Researcher: One leucine stands out on our target, the sporulation protein YqfC from Domibacillus: the starting minibinder both leans on it and hydrogen-bonds to its backbone.

The target sequence is MKWMGKMAGLPEDAVGRIPRVVIIGKSKIAVYNAEKLEQFTDQSVRIQLSDATLEIQGKLLEVIELMPAEVVIEGNITSVCMKEKKRG

The 69-residue binder starts as PSAEEILEVLKEGVKELQKVVRELEKIKDKAKSDGDKEKEEATEKAIQEVDKVITPLLAAYFAIARAAA

In silico complex, binder last:
């Protein structure tokens, strides 16, 4: 079994690795190497990535996996939007 | 305690607060179904207060994880 997409393929950047967002169906989003979390509610999540802001809307949103370089959010996801940062 | 132990405590705190939010959501939905607007609104405010605690715990988790890396 190869580890290419999970561990060995994630290069380091300033402090961590390049951000990755994996959407699994309509119920899970895995976010790797986020810079910081700006907002988390059961209806809305906003996460800063290096070159974009990730906005998640839904219902009953929860963190189901929390590790140093990974957060997995699960719930009834209604939208996922990636917006470019204007400055920054 | 080590950085790993601190991170585990923060993760457990987030999980416990998320359980509280789940229970509050059930209470809110029942109040809405019963037409009890005062209880629905009070429960929504309680959820918001718990969310205010979850957010900085997650932020602290990431900050400590980055400092330990």
């Amino acid at each position: 079994m190869k580890w290419m997409g999970k561990m060995a393929g994630l290069p380091e950047d300033a402090v961590g690795r390049i951000p990755r967002v994996v959407i699994i169906g309509k119920s899970k989003i895995a976010v790797y190497n986020a810079e910081k979390l700006e907002q988390f509610t059961d209806q809305s999540v906003r996460i800063q990535l290096s070159d974009a802001t990730l906005e998640i809307q839904g219902k009953l949103l929860e963190v189901i996996e929390l590790m140093p370089a990974e957060v997995v959010i699960e719930g009834n996801i209604t939208s996922v939007c990636m917006k470019e940062k204007k400055r920054g | 305690p080590s950085a790993e132990e601190i991170l585990e405590v923060l993760k457990e705190g987030v999980k416990e607060l998320q359980k509280v939010v789940r229970e509050l959501e059930k209470i809110k939905d029942k109040a809405k179904s019963d037409g009890d607007k005062e209880k629905e609104e009070a429960t929504e405010k309680a959820i918001q207060e718990v969310d205010k605690v979850i957010t900085p715990l997650l932020a602290a988790y990431f900050a400590i994880a980055r400092a330990a890396a």

Modeller: That is target L66, met by K11 from the binder's first helix and Y61 from its second. Every structure and outcome here is computed, not measured.

Researcher: What does D51H do in the binder's second helix?

Modeller: It is superior by the score and becomes the running best. The aspartate touches target T41, with its negative charge near target D42. Histidine contacts F40, T41 and D42 and hydrogen-bonds to the D42 backbone. Both the relief of repulsion and the added contacts probably help.

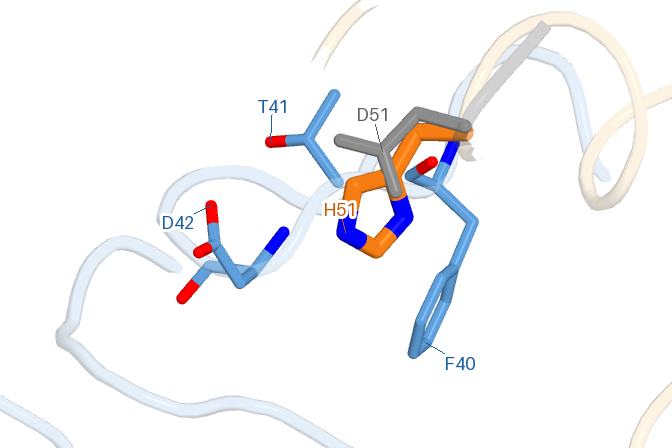
Binder D51H beside target F40, T41 and D42, with the old side chain gray, the new one orange and target residues blue. These views use one predicted model apiece and draw its polar contacts as dashes; the description keeps to bonds found in a majority of the models.

Researcher: With H51 in place, what about Y61L, further along that helix?

Modeller: That design is expected to be a much weaker binder. Leucine still touches target L66 but loses tyrosine's hydrogen bond to its backbone and the contact with target M67. The ring's reach and its hydroxyl seem to matter.

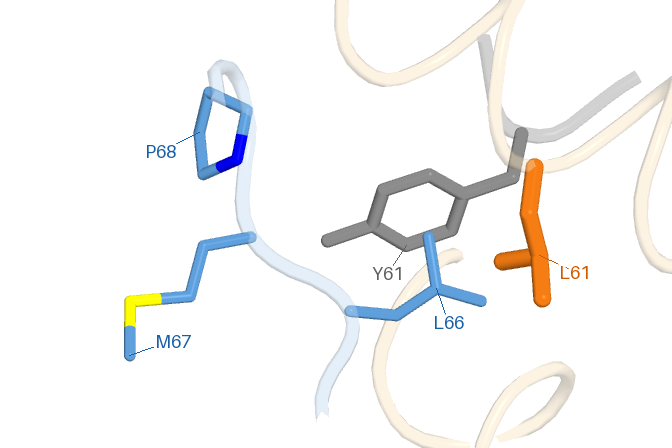
Binder Y61L with target L66, M67 and P68.

Researcher: And F62R, next door?

Modeller: It is far inferior by the score. Phenylalanine covers target A34, K36, L37 and V71, a largely nonpolar patch that probably suits a charge poorly. The arginine variant cannot be placed reliably, so its contacts are unknown.

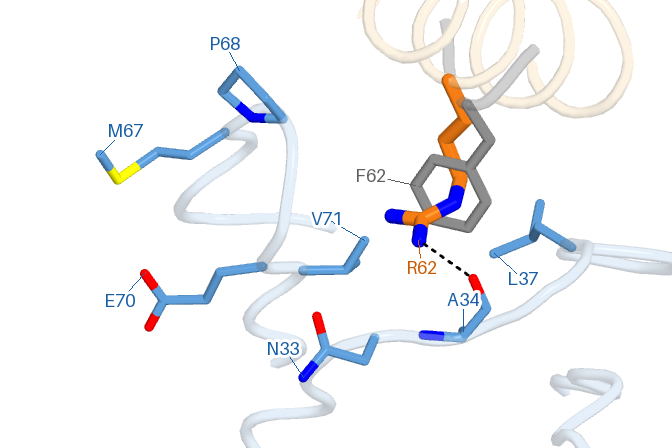
Binder F62R amid target residues including A34, L37 and V71.

Researcher: How does L58F fare, in the middle of the interface?

Modeller: A much weaker binder is expected. Both side chains meet target L37, F40, V63 and L66, so the contacts alone do not explain it. The larger, rigid ring may fit this hydrophobic cluster badly.

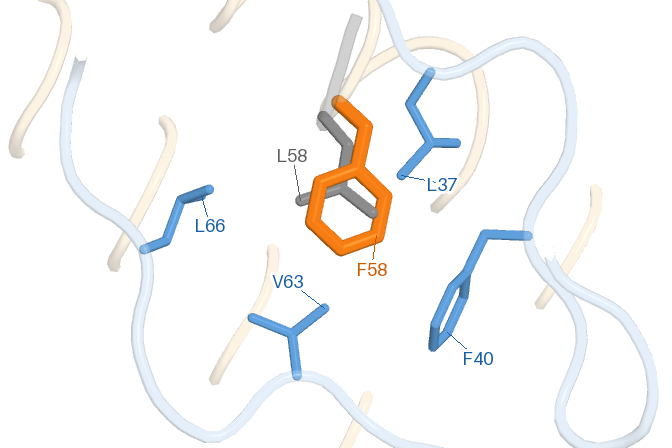
Binder L58F with target L37, F40, V63 and L66.

Researcher: What if the replacement there is L58V?

Modeller: It is inferior by the score, so L58 stays. Valine keeps target L37 but no longer reaches F40, V63 or L66. Taken with the previous step, this suggests that the cluster selects for shape as well as hydrophobicity.

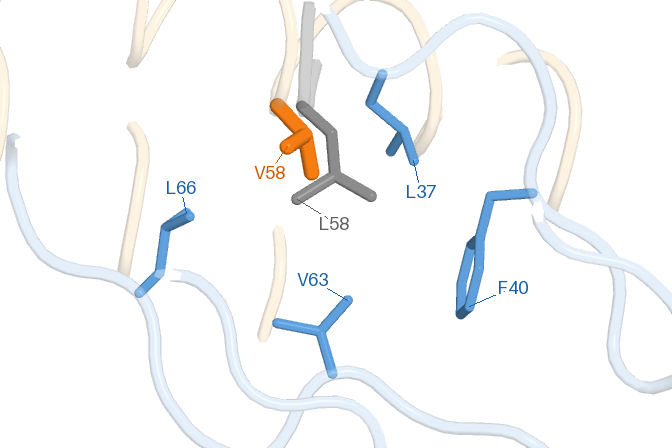
Binder L58V with target L37, F40, V63 and L66.

Researcher: What comes of F62I?

Modeller: This is expected to be a stronger binder, and I62 joins H51 in the running best. Isoleucine retains target L37 and V71 while giving up the ring's contacts with A34 and K36. Losing contacts hardly explains a gain, but a compact nonpolar group may settle more easily here.

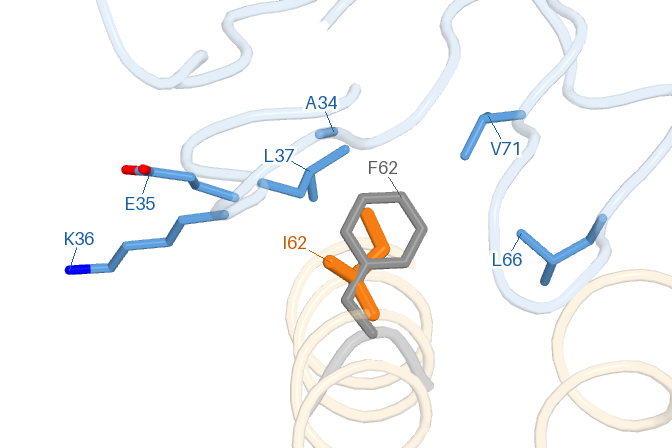
Binder F62I near target A34, K36, L37 and V71.

Researcher: And I54V, also in the second helix?

Modeller: It is about level by the score, and the running best keeps I54. Either residue touches target F40, so isoleucine's extra carbon appears to add little.

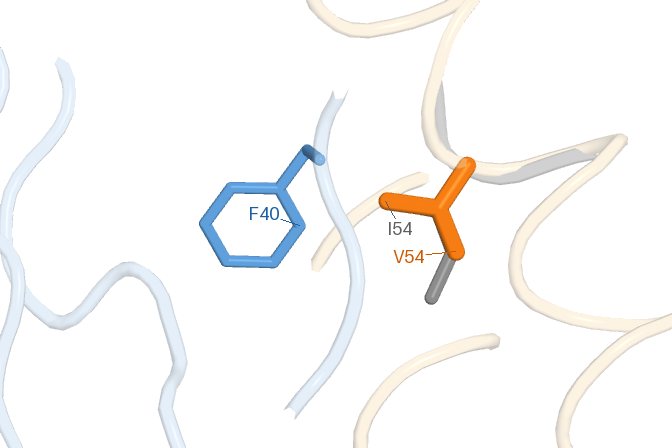
Binder I54V beside target F40.

Researcher: Over in the first helix, what does Q18R do?

Modeller: The result is far inferior by the score. Glutamine rests against target E62 and V63 and hydrogen-bonds to the V63 backbone. Arginine forms a salt bridge with E62 and touches V63 and I64, but lacks that bond. Binder H51 also loses its bond to target D42 and its contact with F40. The new charge pair apparently cannot repay those losses.

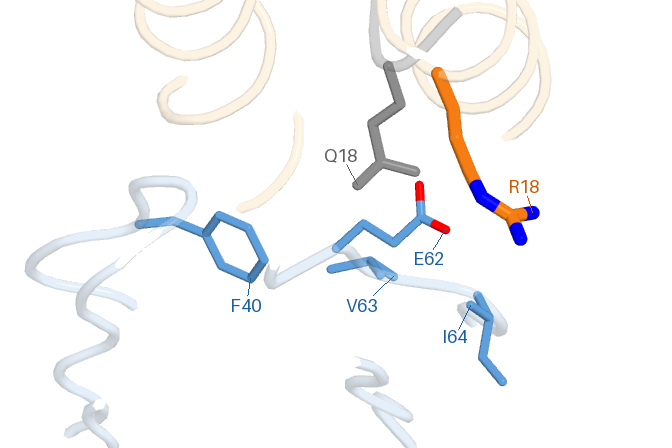
Binder Q18R with target F40, E62, V63 and I64.

Researcher: What about L7I, near the start of that helix?

Modeller: It is expected to be a much weaker binder. Leucine only grazes target P68, and isoleucine makes no lasting contact. Hydrogen bonds to the target backbone even appear elsewhere, so the contacts leave the drop unexplained.

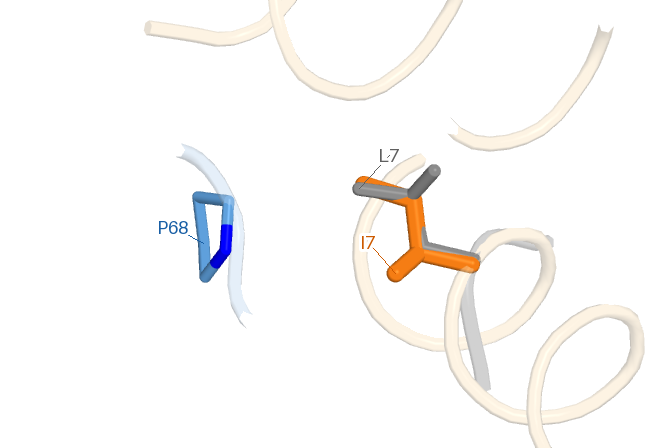
Binder L7I near target P68.

Researcher: How does Y61K turn out?

Modeller: By the score it is far inferior. Lysine removes the ring that lies on target L66 and M67, along with the hydroxyl that can bond to the L66 backbone. No dependable placement emerges for this variant, but as with leucine, losing those features is a plausible cause.

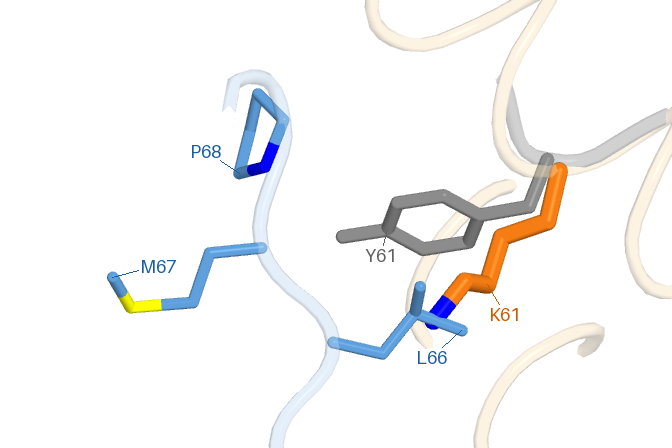
Binder Y61K, laid onto the earlier design's pose, with target L66, M67 and P68.

Researcher: And A59M, in the second helix?

Modeller: A weaker binder is expected. Alanine touches target L37, and methionine extends to E38 as well. However, binder H51 loses its bond to target D42, and binder T55 its contact with target Q39. The added bulk may shift the helix.

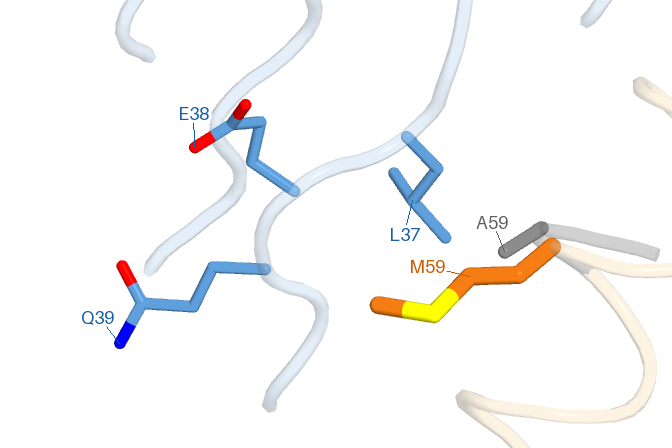
Binder A59M with target L37, E38 and Q39.

Researcher: What happens with L7W?

Modeller: That step is far inferior by the score. Tryptophan lies against target P68, which leucine merely brushes, and binder Y61 gains a bond to the backbone of target M67. Those gains do not account for the result. Perhaps both replacements of L7 disturb the binder's own packing.

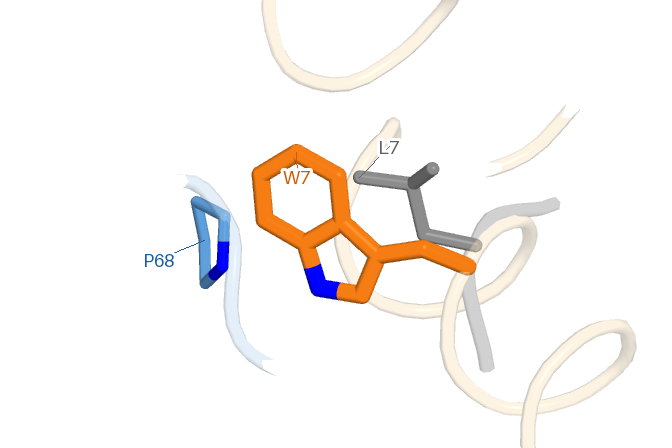
Binder L7W near target P68.

Researcher: What about T55W, a turn along from H51?

Modeller: It is expected to be a weaker binder. Threonine touches target Q39 and hydrogen-bonds to the F40 backbone. Tryptophan spreads over target L37, E38, Q39 and F40 and bonds to the E38 backbone instead, while binder H51 loses its bond to target D42. The original bonds seem worth more than wider coverage.

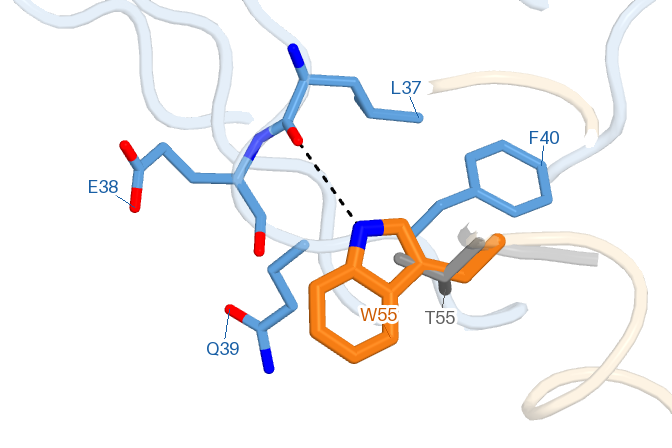
Binder T55W with target L37, E38, Q39 and F40.

Researcher: How does E25R fare, in the first helix?

Modeller: It is superior by the score, and R25 enters the running best. Glutamate places a negative charge near target D42. Arginine keeps the contact with target L60 and forms salt bridges with D42 and E62, probably turning repulsion into attraction.

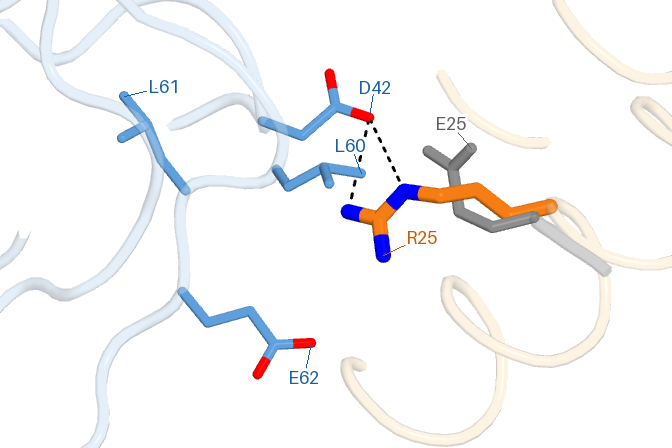
Binder E25R with target D42, L60, L61 and E62.

Researcher: And A65I, near the end of the second helix?

Modeller: This one is inferior by the score. Both residues touch target P68, but with isoleucine there, binder I62 loses target V71. The larger side chain may prop this end of the helix away.

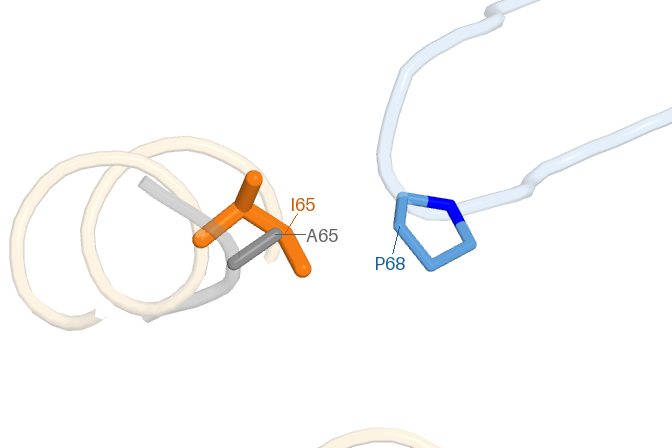
Binder A65I beside target P68.

Researcher: What does H51E do?

Modeller: It is expected to make a much weaker binder. Glutamate keeps histidine's contacts with target T41 and D42, including the backbone bond, but loses F40 and puts a negative charge beside D42 again. Since aspartate also trails histidine, charge is a likely cause, perhaps together with the missing F40 contact.

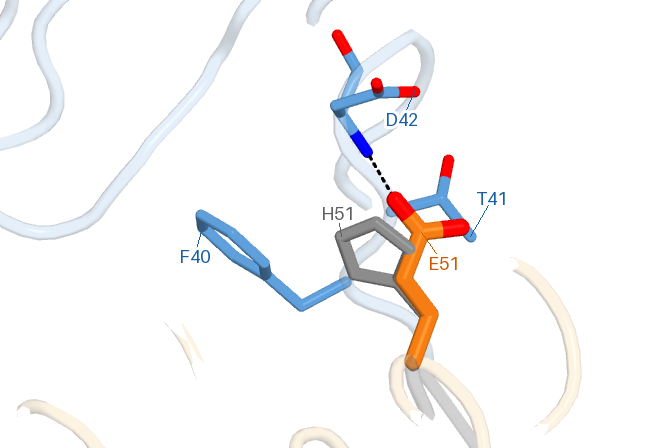
Binder H51E with target F40, T41 and D42.

Researcher: Which design is best overall?

Modeller: The one carrying D51H, F62I and E25R. It is expected to be a much stronger binder than the start, and its interface is predicted with confidence.

Its sequence is PSAEEILEVLKEGVKELQKVVRELRKIKDKAKSDGDKEKEEATEKAIQEVHKVITPLLAAYIAIARAAA

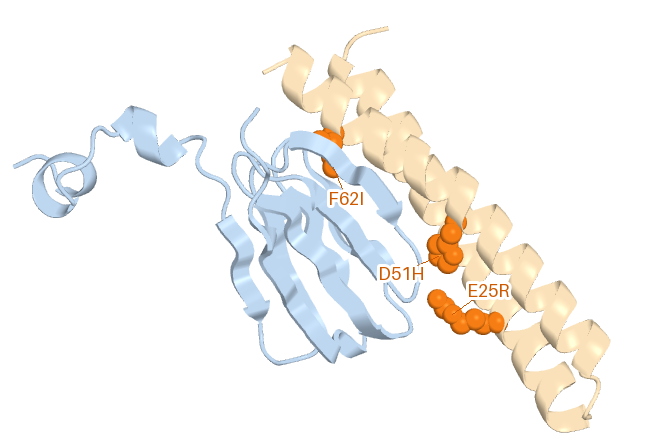
The whole final complex, with the target pale blue, the binder pale orange and the side chains changed by E25R, D51H and F62I as orange spheres.

Researcher: So what does this target want from a binder?

Modeller: The predictions favor a closely fitted nonpolar center. Binder position 58 suits leucine, which spans target L37, F40, V63 and L66, and position 62 suits isoleucine against target L37 and V71. Around that center, they favor side chains that can hydrogen-bond to the target's backbone: binder Y61 to L66, Q18 to V63, T55 to F40 and H51 to D42. Facing the target's acidic D42 and E62, arginine is preferred at binder position 25. Binder K11 and R22 also form salt bridges in the final model, though no step tests them.

The predictions disfavor acids at binder positions 25 and 51, yet positive charge is no general remedy, as it fares badly at 18, 61 and 62. They also disfavor the bulkier replacements at 55, 59 and 65, each of which costs contacts elsewhere. Position 54 accepts isoleucine or valine, while position 7 is best left as leucine, however little it touches the target.